Client: The target is a terminase from a viral metagenome, possibly just one domain of it: MQKIEERFLTLLRSNRLHAFYAAHRILDDIGTSVLYIAARELVSRARYLYITDTLEKAECANQMASQIVAVLDSRNQDVSELNADITKNLQMF

The starting minibinder is: SEKAARKRFEELLAASKLSKKSKALYTKYFNEAVILKRAGGGDPAIMEKIEAVVDKAFDVFWDIVNDGSVSKKDKAIAKQIMKVVVRYFILGQ

Predicted complex (target, then binder):
Amino acid sequence: MQKIEERFLTLLRSNRLHAFYAAHRILDDIGTSVLYIAARELVSRARYLYITDTLEKAECANQMASQIVAVLDSRNQDVSELNADITKNLQMF
Amino acid sequence: SEKAARKRFEELLAASKLSKKSKALYTKYFNEAVILKRAGGGDPAIMEKIEAVVDKAFDVFWDIVNDGSVSKKDKAIAKQIMKVVVRYFILGQ
């Protein structure tokens, strides 16, 4: 895994709004497999945050997953399962 | 601990007027997750299976939240059940 991808995952795992903005700015530099894994982790984390933390943080994680999915979609990746799970989260919120 | 998590889980179920079906599914998935955690809760492969079982518990929660016949109080109890589940099985608390 490249240094920029380690930085990207570190930013996402902080669960801070400013860190999500920083991660968003480098999305185009991140490998497709890392993006998919990150989106999958954020979808699950959004549910856990909704249960154990705040709706605001849960929505932020889910929105970041959606932004990653947009990049994956632009790279012709199958995002149907990720989109379904993002939508399911919004219905639970 | 497992003992504390089970005690709280059982107290919440008993306090609720959730349907027999919902209580049975919650209990089924709690027990399945316990078996997996005992088998090797630190192993990434086992953890993946635990997360899948917790996802099934989220499906039960999703159905409860979207059921107009379920009281506000019982929806809140269902959320507290998920809090026990996520804290113990996902967060290791």
């Amino acid at each position: 895994m490249q240094k920029i991808e380690e930085r990207f995952l570190t930013l996402l795992r902080s669960n801070r709004l400013h860190a999500f903005y920083a991660a968003h700015r480098i999305l185009d530099d991140i490998g497709t497999s890392v993006l998919y894994i990150a989106a999958r982790e954020l979808v699950s984390r959004a549910r856990y945050l909704y249960i154990t933390d705040t709706l605001e943080k849960a929505e932020c994680a889910n929105q970041m997953a959606s932004q990653i999915v947009a990049v994956l979609d632009s790279r012709n990746q199958d995002v149907s399962e990720l989109n379904a799970d993002i939508t399911k989260n919004l219905q639970m919120f | 601990s497992e003992k504390a998590a089970r005690k709280r889980f059982e107290e919440l179920l008993a306090a609720s007027k959730l349907s027999k079906k919902s209580k049975a599914l919650y209990t089924k998935y709690f027990n399945e997750a316990v078996i997996l955690k005992r088998a090797g809760g630190g192993d990434p492969a086992i953890m993946e299976k635990i997360e899948a079982v917790v996802d099934k518990a989220f499906d039960v929660f999703w159905d409860i939240v979207n059921d107009g016949s379920v009281s506000k109080k019982d929806k809140a109890i269902a959320k507290q059940i998920m809090k026990v589940v996520v804290r113990y099985f996902i967060l290791g608390q």

Consultant: Every structure and binding outcome here comes from prediction rather than measurement.

Client: The first variant puts arginine in place of Phe58 and threonine in place of Met82 in the binder. Phe58, on helix 3, rests against target Arg47, Tyr48, Ile51 and Met92, and Met82, on helix 4, against Ile51. Is binding better, worse or the same?

Consultant: Far worse, by prediction, with no reliable bound arrangement. Putting charged and polar groups into a greasy patch probably costs too much. The starting design remains the parent.

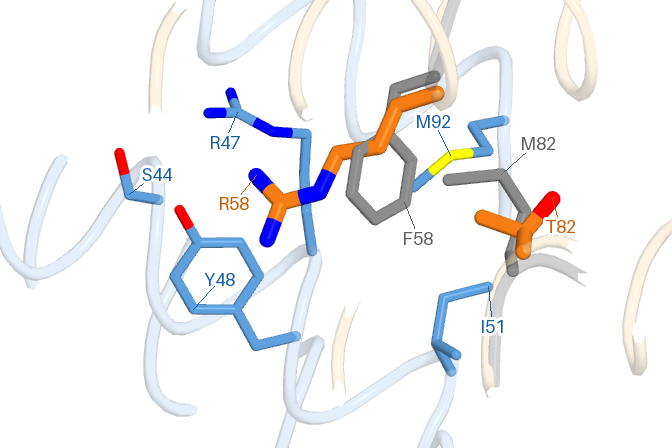
Arg58 and Thr82 (orange) and the old side chains (gray), overlaid on the parent's pose near target Arg47, Tyr48, Ile51 and Met92 (blue). Each close-up shows one of several predicted models, with close polar atoms joined by dashes; the discussion ignores those that don't recur across predictions.

Client: Binder Glu51 grazes target Tyr48, and Asp55 forms a salt bridge with target Arg47. Do alanine in place of Glu51 and asparagine in place of Asp55 push affinity up or down?

Consultant: Up, in the prediction, and this becomes the parent. Ala51 still grazes Tyr48, while Asn55 only brushes target Ser44, Arg47 and Tyr48. The salt bridge seems dispensable, though these contacts don't explain the gain.

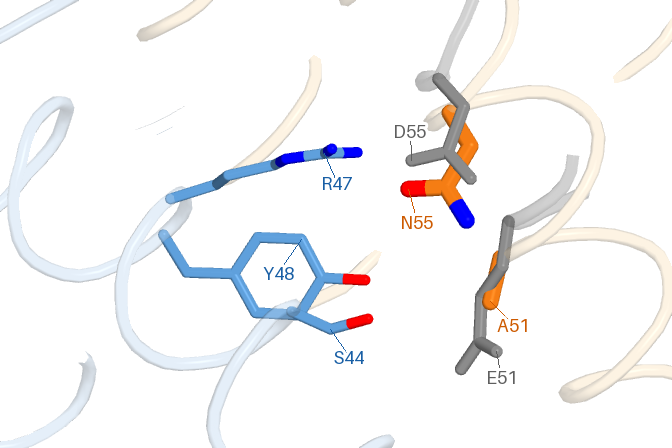
Ala51 and Asn55 near target Ser44, Arg47 and Tyr48.

Client: How do serine in place of Asp59, which pairs with target Lys88, and arginine in place of Met82, which contacts target Ile51, alter recognition?

Consultant: Predicted recognition worsens sharply, leaving no convincing complex. A charge pair is removed, and a charged group beside the hydrophobic Ile51 is probably unwelcome.

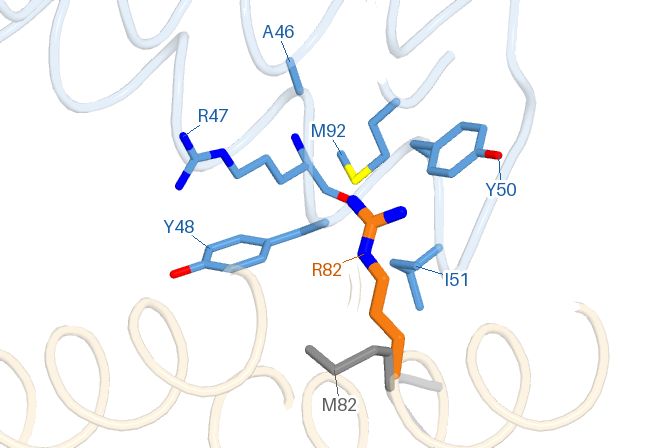
Arg82 overlaid on the parent's pose near target Tyr50, Ile51 and Met92.

Client: Met82 covers target Ile51, and Ile90, also on helix 4, touches target Tyr48. Are phenylalanine in place of Met82 and leucine in place of Ile90 bad news for binding?

Consultant: Yes, very bad news in the model, which finds no dependable pose. Both residues stay hydrophobic, so shape may matter as much as greasiness.

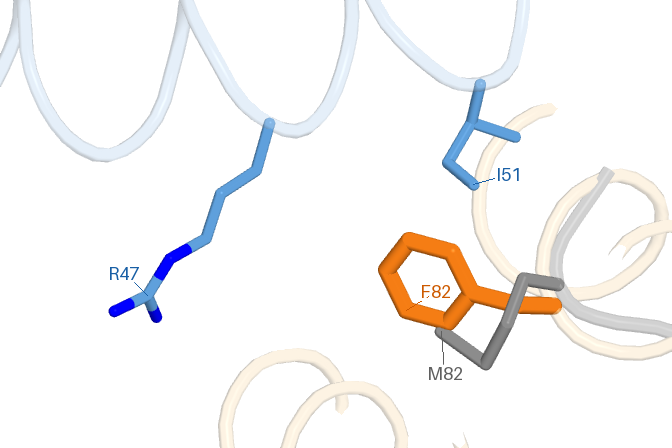
Phe82 overlaid on the parent's pose near target Arg47 and Ile51.

Client: Phe61, on helix 3, lies against target Ile51 and Met92. With isoleucine in place of Phe61 and leucine in place of Ile90, Tyr48's partner, does the binder hold on more tightly?

Consultant: Seemingly not; its predicted grip loosens greatly, and its placement becomes uncertain. Isoleucine may lack the ring's reach, though Leu90 could share the blame.

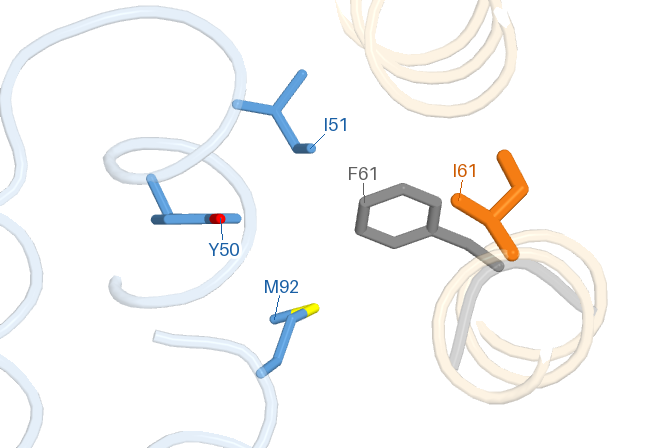
Ile61 overlaid on the parent's pose near target Tyr50, Ile51 and Met92.

Client: Binder Ala51 and Arg87 only skim target Tyr48 and Thr52, respectively. Do lysine in place of Ala51 and lysine in place of Arg87 make a better binder?

Consultant: Yes, a better predicted binder, and the new parent. Both lysines keep those light contacts, while binder Trp62 gains hydrogen bonds to target Gln91 and the Lys88 backbone. The benefit may be indirect, through a small change in seating.

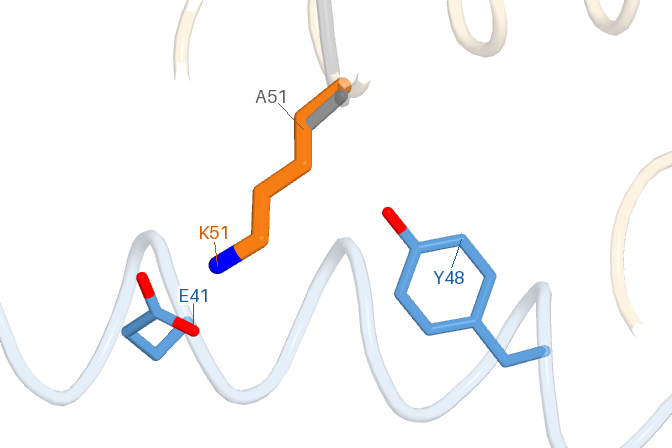
Lys51 near target Glu41 and Tyr48.

Client: Phe58 spans target Arg47, Tyr48, Ile51 and Met92, while Phe61 now meets Tyr50, Ile51 and Met92. With isoleucine in place of Phe58 and tyrosine in place of Phe61, is binding better, worse or the same?

Consultant: Far worse, as computed. Ile58 misses Met92, Tyr61 merely brushes Tyr50, and binder Trp62 loses its hydrogen bonds. A new salt bridge from binder Lys51 to target Glu41 apparently cannot offset the poorer packing.

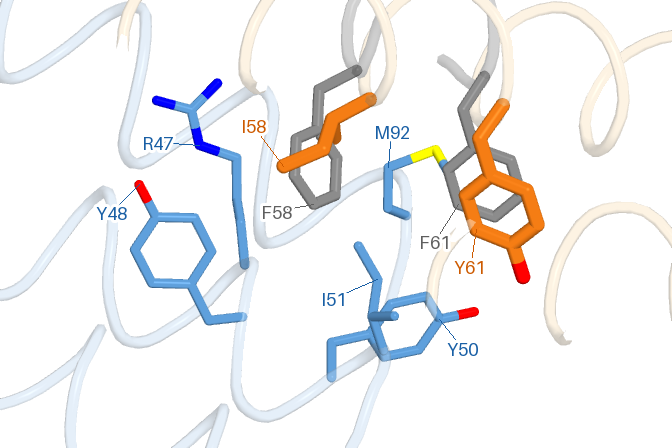
Ile58 and Tyr61 near target Arg47, Tyr48, Tyr50, Ile51 and Met92.

Client: On helix 4, Lys79 leans on target Tyr50 and Ile51, and Lys83 on Ile51. Do glutamate in place of Lys79 and leucine in place of Lys83 push affinity up or down?

Consultant: Steeply down, the prediction says, with no trustworthy complex. Lysine's long carbon chain can cover a hydrophobic surface while its charge stays in water, which these replacements may fail to mimic.

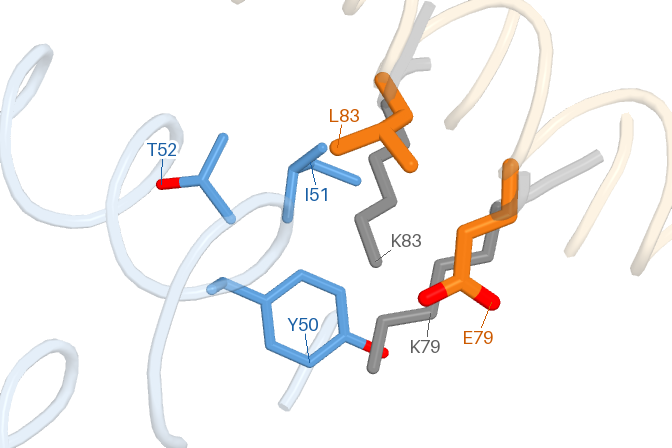
Glu79 and Leu83 near target Tyr50, Ile51 and Thr52.

Client: Asp59 pairs with target Lys88, and Phe61 touches Tyr50, Ile51 and Met92. How do glycine in place of Asp59 and isoleucine in place of Phe61 alter recognition?

Consultant: Modelled recognition deteriorates badly, and no clear pose emerges. Glycine may destabilize helix 3, and the aromatic ring is again missing.

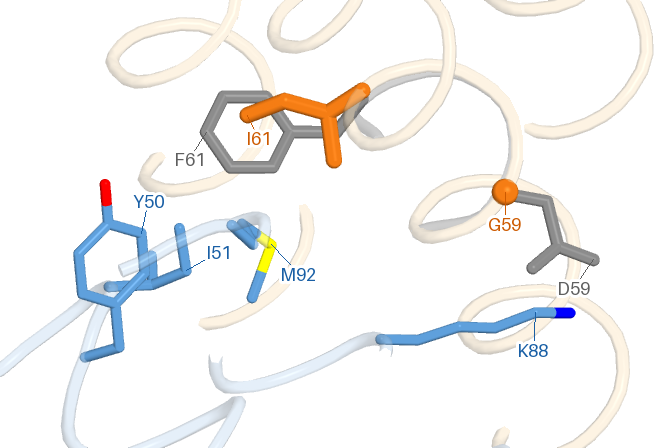
Gly59 and Ile61 near target Tyr50, Ile51, Lys88 and Met92.

Client: Ala39, on helix 2, has no steady target contact. Trp62, on helix 3, lies against target Lys88, Gln91 and Met92, hydrogen bonding to the first two. Are lysine in place of Ala39 and arginine in place of Trp62 bad news?

Consultant: No, the prediction is good news, and this becomes the parent. Lys39 makes no steady contact either. Arg62 lies along Lys88 and Gln91, despite Lys88's like charge, and binder Asp59 loses its salt bridge. Binder Asn55 gains a hydrogen bond to target Arg47, and Asn66 one to the Gln91 backbone. These may outweigh the losses, but neither substitution can be credited alone.

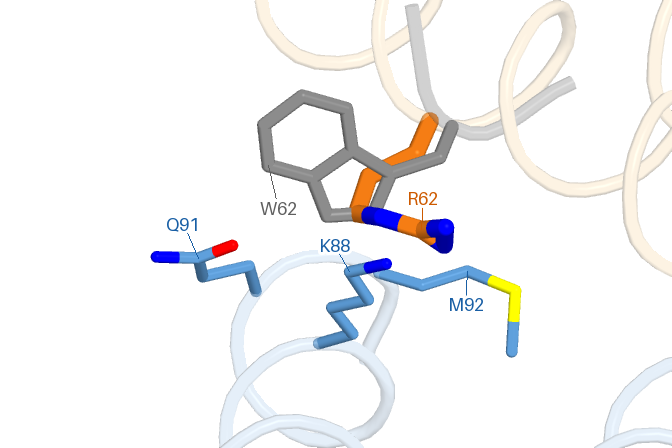
Arg62 near target Lys88, Gln91 and Met92.

Client: Phe58 still spans target Arg47, Tyr48, Ile51 and Met92, and Lys87 skims Thr52. With leucine in place of Phe58 and arginine in place of Lys87, does the binder hold on more tightly?

Consultant: Seemingly not; the computed grip is much looser. Leu58 reaches only Arg47 and Ile51, while Arg87 still skims Thr52. Binder Lys79 gains a hydrogen bond to the target's Tyr50 backbone, but leucine probably leaves the site underfilled.

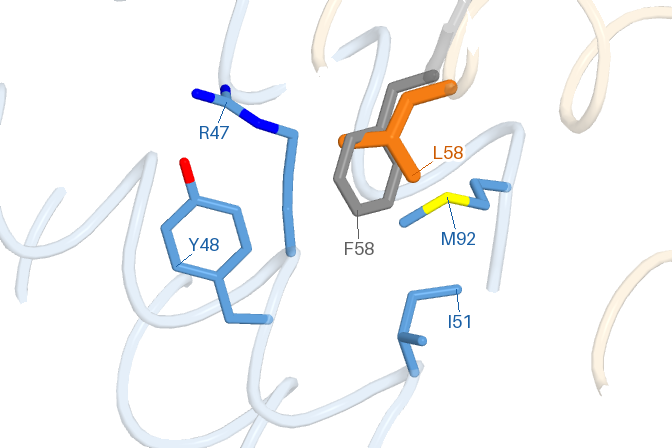
Leu58 near target Arg47, Tyr48, Ile51 and Met92.

Client: Asp59 now only grazes target Lys88, and Met82 covers Ile51. Do asparagine in place of Asp59 and phenylalanine in place of Met82 make a better binder?

Consultant: No, a much poorer one by prediction, without a credible pose. With little contact to lose at 59, suspicion falls on the rigid ring at 82.

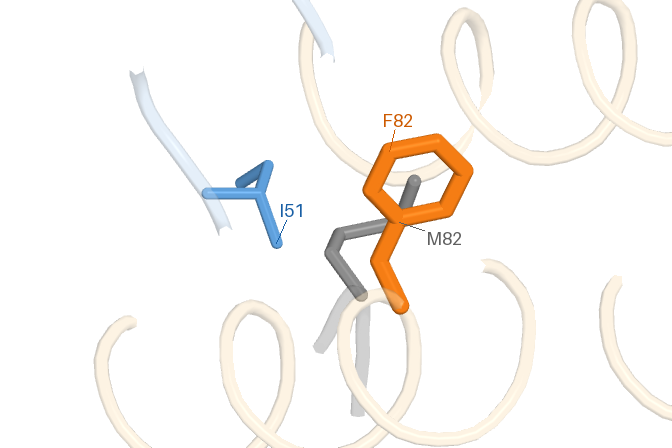
Phe82 near target Ile51.

Client: Val86, on helix 4, nestles among target Tyr48, Ile51 and Thr52, and Met82 meets Ile51. With tryptophan in place of Met82 and isoleucine in place of Val86, is binding better, worse or the same?

Consultant: Far worse in the model, which cannot place the binder with confidence. Both side chains grow, probably crowding Ile51.

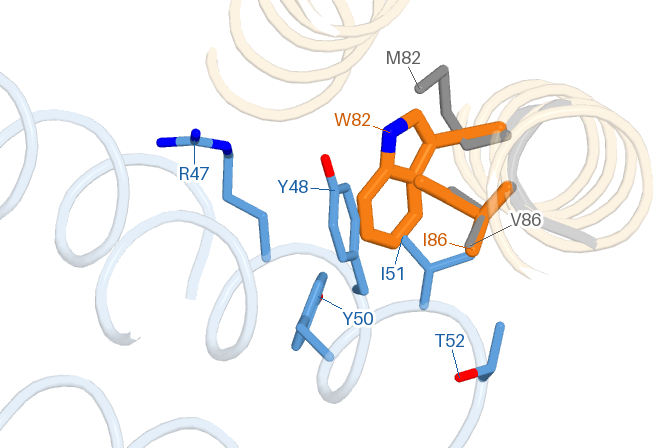
Trp82 and Ile86 overlaid on the parent's pose near target Tyr48, Ile51 and Thr52.

Client: Asn55 hydrogen bonds to target Arg47, and Arg62 lies along Lys88 and Gln91. Do tryptophan in place of Asn55 and tyrosine in place of Arg62 push affinity up or down?

Consultant: Down, as predicted. Trp55 contacts target Val43, Ser44, Arg47 and Asp85. Tyr62 touches Lys88 and Met92 and hydrogen bonds to Gln91, and binder Asp59 regains its salt bridge. These added contacts don't explain the decline, although losing Asn55's hydrogen bond may contribute.

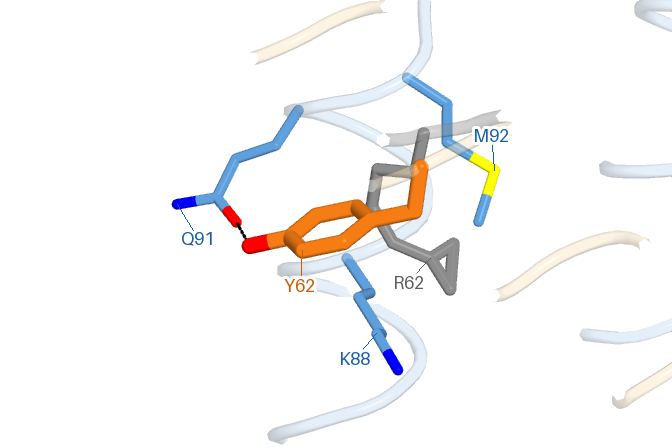
Tyr62 near target Lys88, Gln91 and Met92.

Client: Lys83 leans on target Ile51, and Val86 sits among Tyr48, Ile51 and Thr52. How do alanine in place of Lys83 and asparagine in place of Val86 alter recognition?

Consultant: Predicted recognition worsens greatly. Ala83 hardly reaches Ile51, and Asn86 only brushes Tyr48. Binder Phe58 and Ile90 lose Tyr48, though binder Leu91 picks it up and binder Glu48 pairs with target Arg40. Weaker hydrophobic contact probably lets the binder shift.

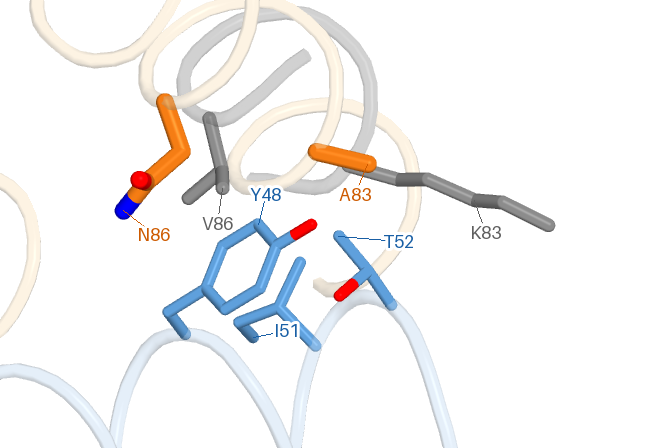
Ala83 and Asn86 near target Tyr48, Ile51 and Thr52.

Client: Binder Lys51 grazes target Tyr48, and Phe61 meets target Tyr50, Ile51 and Met92. Are methionine in place of Lys51 and isoleucine in place of Phe61 bad news?

Consultant: Yes, very bad news in the prediction, with no reliable complex. Ile61 has now fared badly alongside three different substitutions, making it the likelier cause.

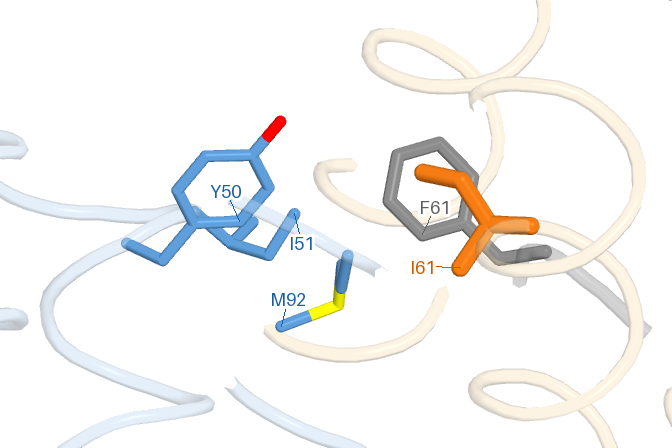
Ile61 near target Tyr50, Ile51 and Met92.

Client: Phe58 and Met82 both touch target Ile51, and Phe58 also reaches Arg47, Tyr48 and Met92. With valine in place of Phe58 and phenylalanine in place of Met82, does the binder hold on more tightly?

Consultant: Seemingly not; the modelled grip weakens drastically, and no pose is convincing. A ring added on helix 4 apparently cannot replace one removed from helix 3.

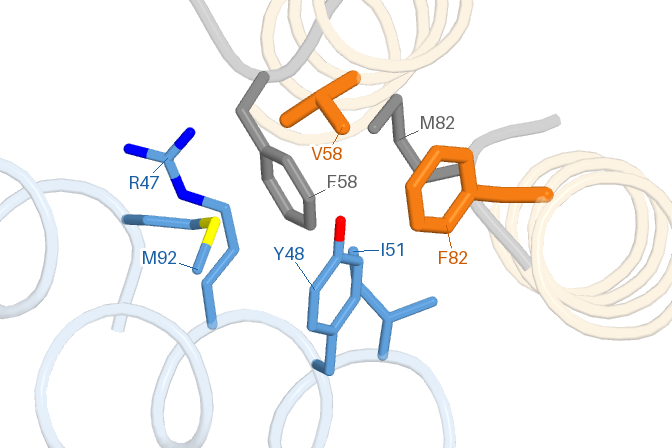
Val58 and Phe82 near target Arg47, Tyr48, Ile51 and Met92.

Client: Phe58 and Ile90 share target Tyr48, with Phe58 also against Arg47, Ile51 and Met92. Do serine in place of Phe58 and methionine in place of Ile90 make a better binder?

Consultant: No, a far poorer predicted binder. Met90 keeps Tyr48, but Ser58 retains only Arg47. Binder Val54 and Asn55 engage Tyr48, and binder Lys79 bonds to the Tyr50 backbone, yet these seemingly cannot replace the ring.

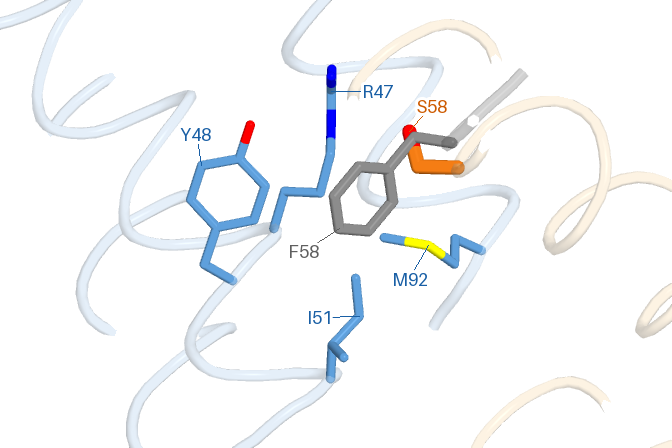
Ser58 near target Arg47, Tyr48, Ile51 and Met92.

Client: Which design comes out best overall?

Consultant: The parent carrying Lys39, Lys51, Asn55, Arg62 and Lys87. It is predicted to bind far better than the starting design, with a confidently modelled interface: SEKAARKRFEELLAASKLSKKSKALYTKYFNEAVILKRKGGGDPAIMEKIKAVVNKAFDVFRDIVNDGSVSKKDKAIAKQIMKVVVKYFILGQ

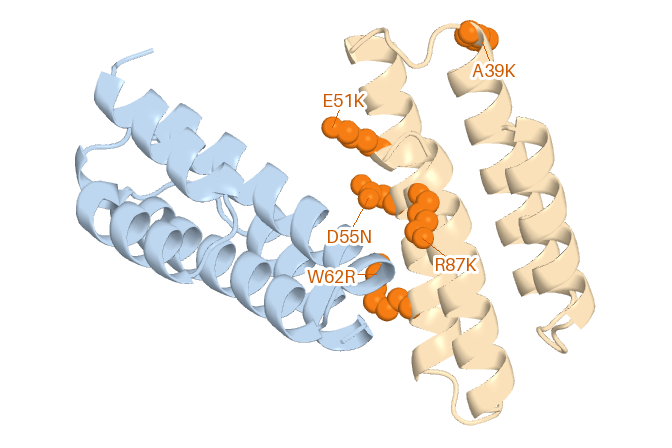
The final complex, with the target pale blue, the binder pale orange and side chains that differ from the start as orange spheres.

Client: What does this target want from a binder?

Consultant: The predictions favor closely fitted hydrophobic packing from helices 3 and 4 around target Ile51 and its neighbors Tyr48, Tyr50 and Met92. That means phenylalanine at binder positions 58 and 61, flexible methionine at 82, compact valine at 86, isoleucine at 90, and long lysines at 79 and 83.

At the edges, they favor polar side chains: binder Asn55 bonding to target Arg47, Arg62 along Lys88 and Gln91, and Asn66 bonding to the Gln91 backbone. The starting salt bridges appear expendable.

They argue against shrinking either phenylalanine, adding bulk at 82, or putting polar groups in the hydrophobic center. Since substitutions always come in pairs here, each single-position preference remains an inference.